The binder, a nanobody, covered a patch of an IS200/IS605 family transposase from Bacteria candidate phyla, formed by one face of a helix, the neighbouring strands and the start of the chain. All structures and outcomes here were computed predictions, with nothing measured at the bench.

Target: MPIYRLSHCLYQCEYHIVIVTKYRKKIFDKGIFSYFDTKLAEITSHYPPIQFIEVNHDKDHIHMLVSIPPTMSVGKVVGIIKQNTAKQIKKKFPFIKDVYWGTDSIWSEGYFVTTVGKNEAMIKKYIIDQGKKDSGQTLFSV

Starting nanobody: EVQLVESGGGVVQPGGSLRLSCVASRITGGLPSMAWYRQTPGNQRDWLATIYYSGRTVYADSVKGRFTVSRDNAKNTVYLQMNSLRPEDTALYYCRDQRYGYWGQGTLVTVSS

A model of the two together, with the target as the first chain:
Amino acid sequence: MPIYRLSHCLYQCEYHIVIVTKYRKKIFDKGIFSYFDTKLAEITSHYPPIQFIEVNHDKDHIHMLVSIPPTMSVGKVVGIIKQNTAKQIKKKFPFIKDVYWGTDSIWSEGYFVTTVGKNEAMIKKYIIDQGKKDSGQTLFSV
Amino acid sequence: EVQLVESGGGVVQPGGSLRLSCVASRITGGLPSMAWYRQTPGNQRDWLATIYYSGRTVYADSVKGRFTVSRDNAKNTVYLQMNSLRPEDTALYYCRDQRYGYWGQGTLVTVSS
């Protein structure tokens, strides 16, 4: 399966995202979180630009630092995360299936998101380097 | 443009060990989160392990306990220590940067008696 990057775009689009268990049930222990984390890594296998830089948990919520490409919305990515993890966690752990029987998910509908990343030095360098490239000073560097 | 070069592959007997290296060059902003994959002929690349830039690691069940991923940020290098190798571990092994999605060329590991 081909993996794409934006051909002419360098980006740093990182977000703090928090998702909360449905009804705030305290379902996460070390084992369940470990399994959840492997399912996030599987999402990266299918969507390489979606990368889970940091992932932490409490018993009733997950806090993530996620890199998301400019071509995808945060809402779509959160949807992918919730749908894939809910399905697989319910399948793997029967007691969670019981806790959430009759529901479509283990997650509350909402999520919290805020942006991260202030990198003025990198942005300045990129702009300068584009000017040099346009002037032909880097003809042999490509 | 980031370049990734894997090395350390070779032929080893079952039960043996190998240490793979992946050196990244032309990086700005430091070595990102990195992952190891492997591929057998006719199959998709299988994810093995991820190491985030924080040092946090995640392993596929098939290699957990046998493989260890580590990073040396000063050398822009990630490692895959493979112990207790089995014939089914025979594959082409790739590293991948988890920010920009670049792949290395791969290094071949053959486990046979």

Residues were numbered sequentially along each chain, not by an antibody scheme. Each variant was compared with its parent, the best design up to that point.

## Variant 1

R56H+R96G was a far poorer predicted binder and was dropped. In the parent, CDR2's R56 formed a salt bridge with target D37 and lay against V55, while CDR3's R96 grazed target P48. The variant had no reliable placement. Histidine, shorter and mostly neutral, probably could not sustain the bridge, though either swap may have been responsible.

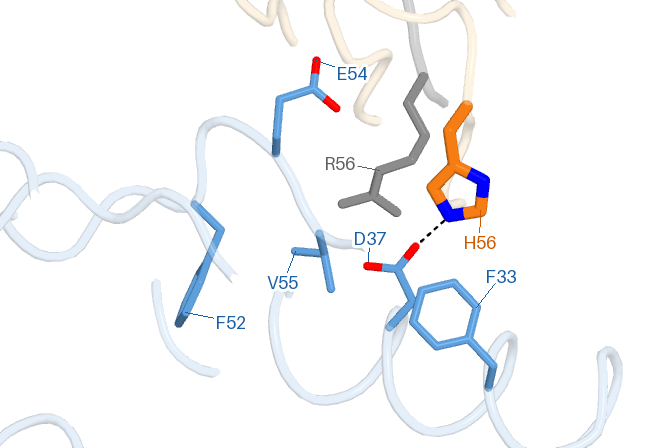
R56H near target D37, F52 and V55, with the old side chain gray, the new one orange and target residues blue. Throughout, dashed lines are the polar contacts of just the one model drawn; the text follows the consensus of the predictions, so the two can differ.

## Variant 2

R99Q, in CDR3, underperformed in silico and was set aside. R99 had only brushed target Y11 and Q51, and the variant's position was uncertain, so the contacts did not explain the decline.

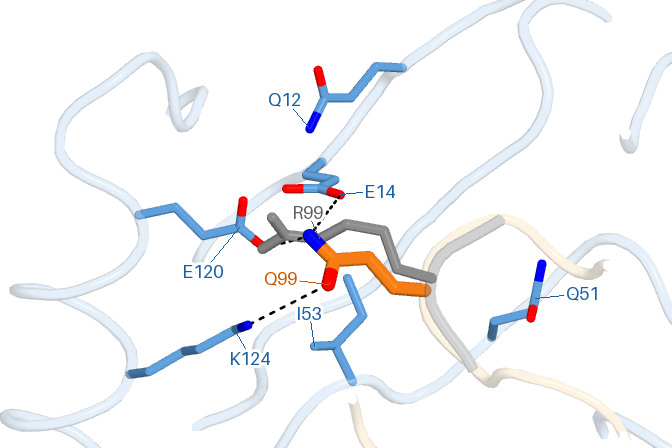
R99Q with target E14, Q51 and I53.

## Variant 3

Y52W+S54K, both in CDR2, outperformed the parent in silico and replaced it. Binder Y52 had rested on target F52, whereas tryptophan spread across A41, T44, Q51 and F52. Binder K54 lay along target I53, which serine had hardly reached. The broader ring plausibly filled the space between helix and strand, but this pair could not apportion the gain.

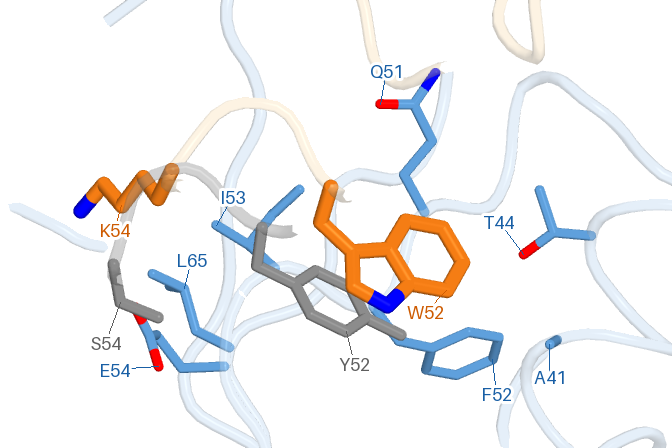
Y52W and S54K with target A41, T44, F52 and I53.

## Variant 4

R99Q, now made alongside W52 and K54, gave a better predicted binder and was kept. Glutamine retained arginine's contact with target Y4 and added hydrogen bonds to Y11 and Q51. In CDR1, binder G29 also gained a backbone-to-backbone hydrogen bond with target I3. The same swap had hurt earlier, so its value apparently depended on how CDR2 seated the binder.

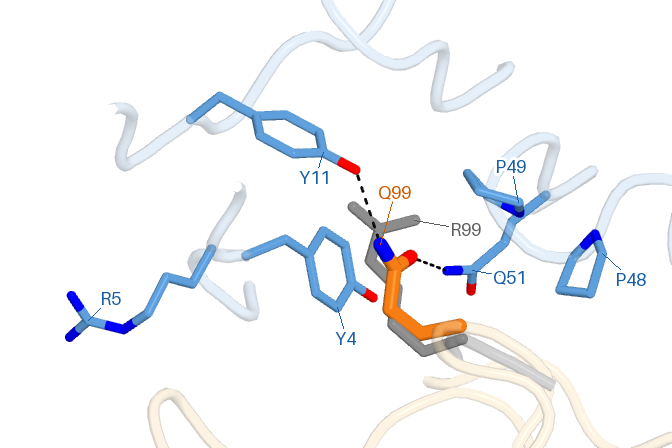
R99Q with target Y4, Y11 and Q51.

## Variant 5

R56I underperformed by a wide margin in silico and was rejected. Arginine had bridged to target D37, hydrogen-bonded to the F52 backbone and touched V55. Isoleucine merely leaned on D37, and the binder sat differently. As with histidine, the site appeared to miss a long, positively charged hydrogen-bond donor.

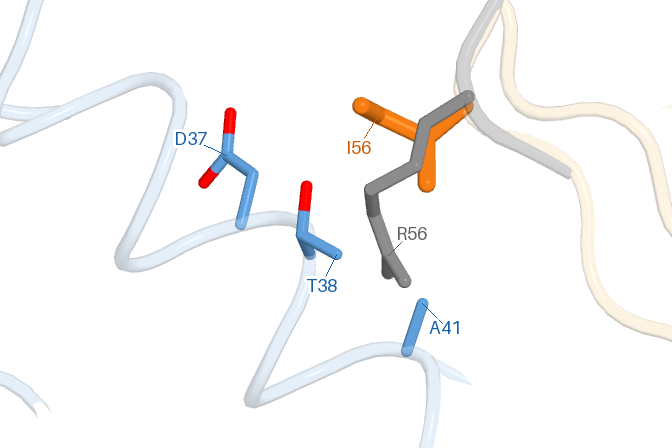
R56I with target D37, T38 and A41, the old binder superimposed on the new pose.

## Variant 6

Reverting with W52Y made a much poorer predicted binder, so tryptophan stayed. Tyrosine still met target Q51, F52 and I53 and hydrogen-bonded to T44, but no longer reached A41. Framework W47 also lost target T38. This single swap suggested that covering the helix with a large ring mattered more than adding a polar bond.

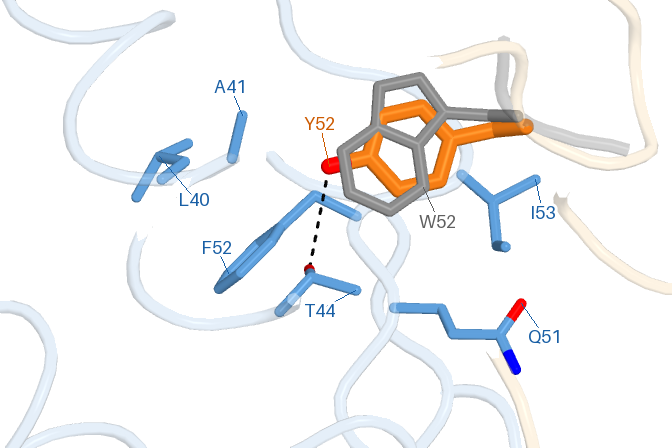
W52Y with target A41, T44, Q51 and F52.

## Variant 7

Y53F+Q98V fell far below the parent in silico and was discarded. Without its hydroxyl, CDR2 residue 53 lost the hydrogen bond to target E14 and the contact with M1, keeping P2 and I53. In CDR3, Q98 had sat against target T44, while the shorter valine only skimmed T44 and P48. Binder G29, framework Y37 and W52 lost their links to target I3, S45 and A41, respectively, suggesting a general loosening.

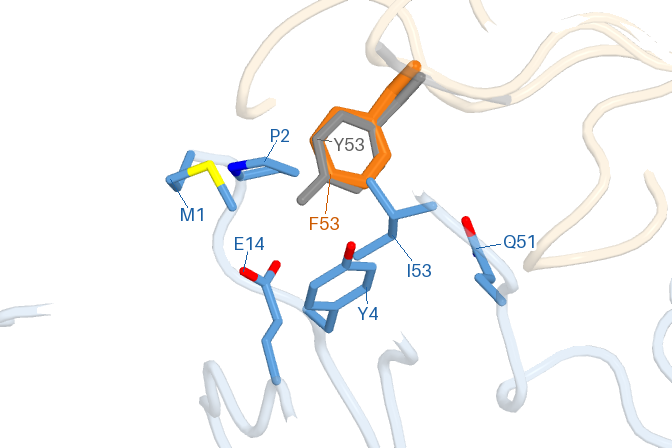
Y53F with target M1, P2, E14 and I53.

## Variant 8

W52F was a much poorer predicted binder and was not retained. Tryptophan had spanned the target from A41 and T44 to Q51, F52 and I53, but with phenylalanine no dependable pose emerged. Both smaller aromatics had now underperformed, pointing to a need for the full indole ring.

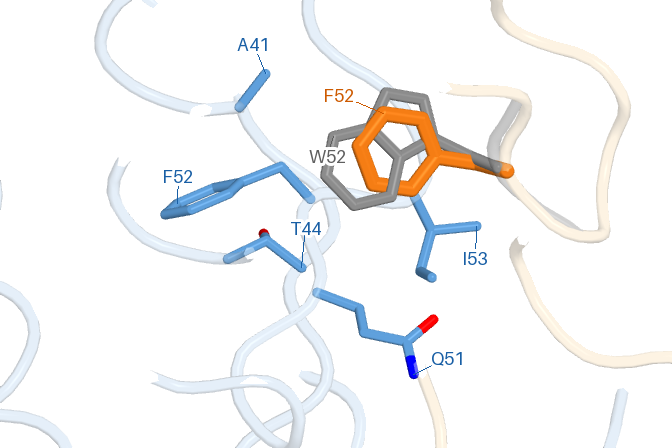
W52F with target A41, T44, F52 and I53.

## Variant 9

With S33M+Y53F, the binder underperformed heavily in silico, leaving the parent in place. CDR1's S33 had hydrogen-bonded to target Q51, and Y53 to target E14. Neither replacement offered a hydroxyl, and methionine added bulk. The variant could not be placed with confidence, so these remained possible causes only.

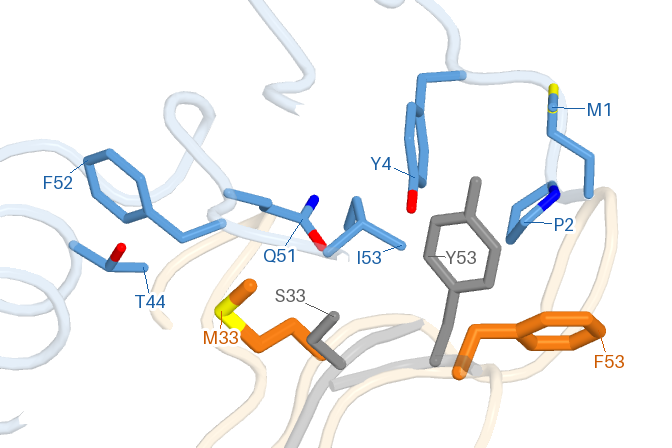
S33M and Y53F with target P2, Q51 and I53, the variant superimposed on the earlier design's pose.

## Variant 10

Y53D+G101K, also a far poorer predicted binder, was dropped. Aspartate kept target P2 and hydrogen-bonded to Y4, but gave up M1, I53 and E14, whose negative charge may have repelled it. CDR3's K101 settled against target P48, which glycine had scarcely met. Binder K54 gained target M1 and a salt bridge to E54. These additions apparently did not offset the losses, which included binder G29, Y37 and W47 contacts with target I3, S45 and T38.

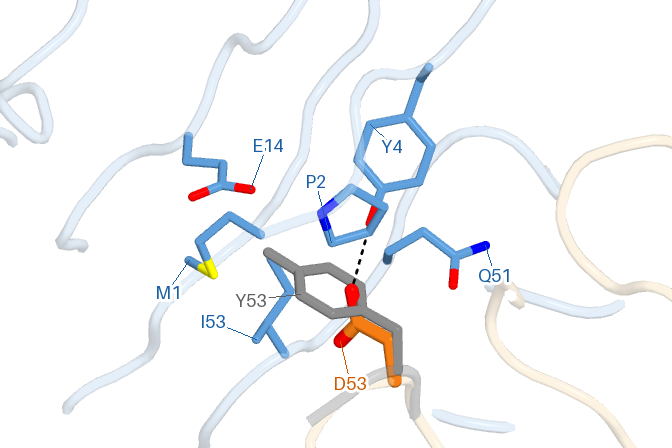
Y53D with target P2, Y4, E14 and I53.

## Variant 11

G29L+K54S underperformed sharply in silico and was not carried forward. Leucine traded glycine's backbone hydrogen bond with target I3 for nonpolar contact with I3 and Y4. Serine replaced lysine's packing against target I53 with hydrogen bonds to that residue's backbone and to E54, and binder Y53 lost target M1. Lysine's length and charge may have better suited this spot beside E54, but neither swap was isolated.

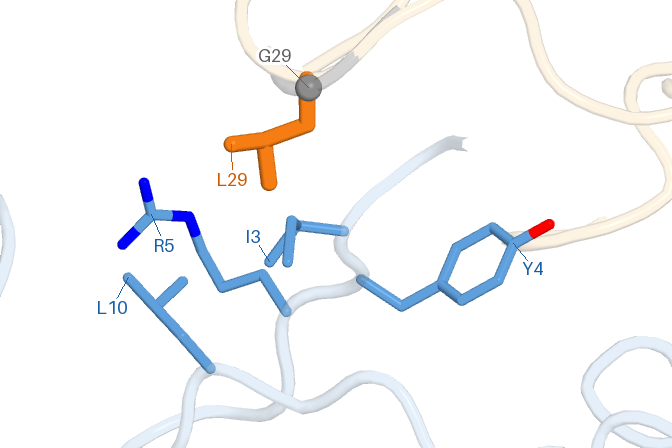
G29L with target I3, Y4 and R5.

## Variant 12

G29D+Q98Y was a better predicted binder and became the parent. Y98 kept target T44, added P48 and made a backbone hydrogen bond to Q51. Framework W47 gained target E42, while Y37 settled against target S45 and shifted its hydrogen bond to that residue's backbone. D29 only grazed target I3, losing glycine's bond, and Q99 lost its bonds to target Y11 and Q51. An aromatic ring against proline offered a plausible, though unisolated, source of the gain.

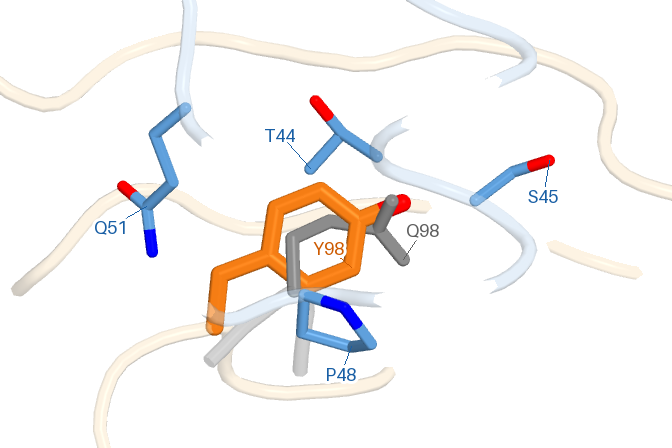
Q98Y with target T44, S45, P48 and Q51.

## Variant 13

R96G+Y100W, both in CDR3, greatly underperformed in silico and was rejected. R96 had lain against target P48 and Y100 against target R5, but neither replacement held a lasting contact. Glycine may have slackened the loop, or tryptophan may have fitted badly beside R5.

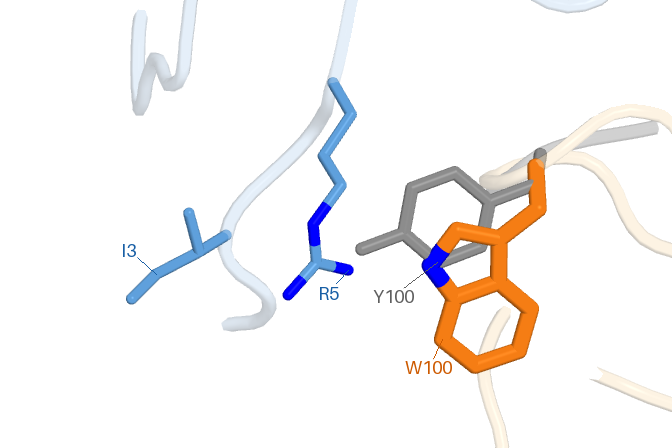
Y100W with target I3 and R5.

## Variant 14

V58N+Q99Y yielded a poorer predicted binder, and the parent stood. CDR2's V58 had covered target D37, T38 and A41. Asparagine kept A41 and hydrogen-bonded to D37, but lost T38. Y99 preserved glutamine's Y4 contact and bond to the target I3 backbone, adding packing with I3 and R5. Binder W52 lost its hydrogen bond to the target F52 backbone, so a disturbed CDR2 may have outweighed the added CDR3 contact.

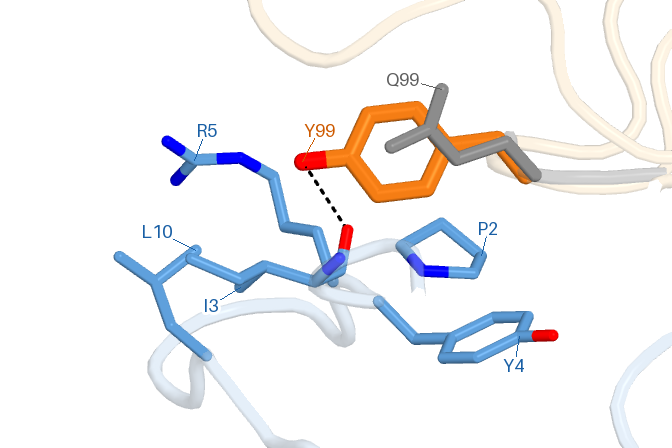
Q99Y with target I3, Y4 and R5.

## Variant 15

R96V+Y98F underperformed in silico and was discarded. F98 reproduced tyrosine's contacts with target T44, P48 and Q51, whereas V96 lost arginine's hold on P48. That made the shorter residue at 96 the likelier cause, although a role for the missing hydroxyl was not excluded.

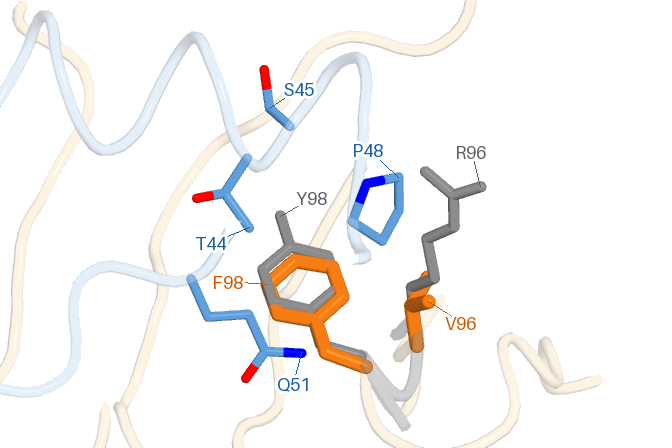
R96V and Y98F with target T44, P48 and Q51.

## The resulting design

Variant 12, carrying G29D+Y52W+S54K+Q98Y+R99Q, was the best overall. It was a far better predicted binder than the start, with a confidently modelled interface.

Final nanobody: EVQLVESGGGVVQPGGSLRLSCVASRITDGLPSMAWYRQTPGNQRDWLATIWYKGRTVYADSVKGRFTVSRDNAKNTVYLQMNSLRPEDTALYYCRDYQYGYWGQGTLVTVSS

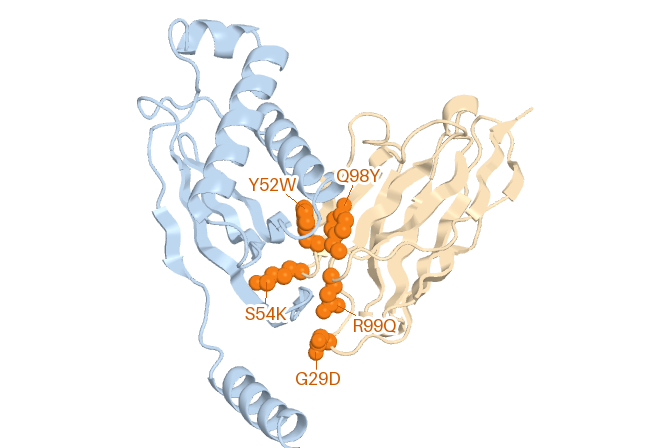
The final complex, with the target pale blue, the binder pale orange and side chains that differ from the start as orange spheres.

## What the predictions favored

Single swaps gave the firmest evidence. The predictions favored tryptophan at binder position 52, spanning the target's helix and strand, and arginine at 56, paired with target D37. Neutral, polar glutamine at 99 helped only once W52 and K54 were present.

Paired swaps more tentatively supported hydroxyl-bearing S33 and Y53 for target Q51 and E14, long K54 beside target I53 and E54, and nonpolar V58 on the helix. In CDR3, they favored long R96 and aromatic Y98 against target P48, and Y100 against target R5. Framework Y37, W47 and K64, with CDR2's Y59, also contacted the helix but were never varied.

The changes to avoid were smaller rings at 52, loss of the charge at 56 and, less certainly, loss of the hydroxyl at 53 or shortening at 96. New hydrogen bonds did not compensate in the predictions when these central contacts were lost.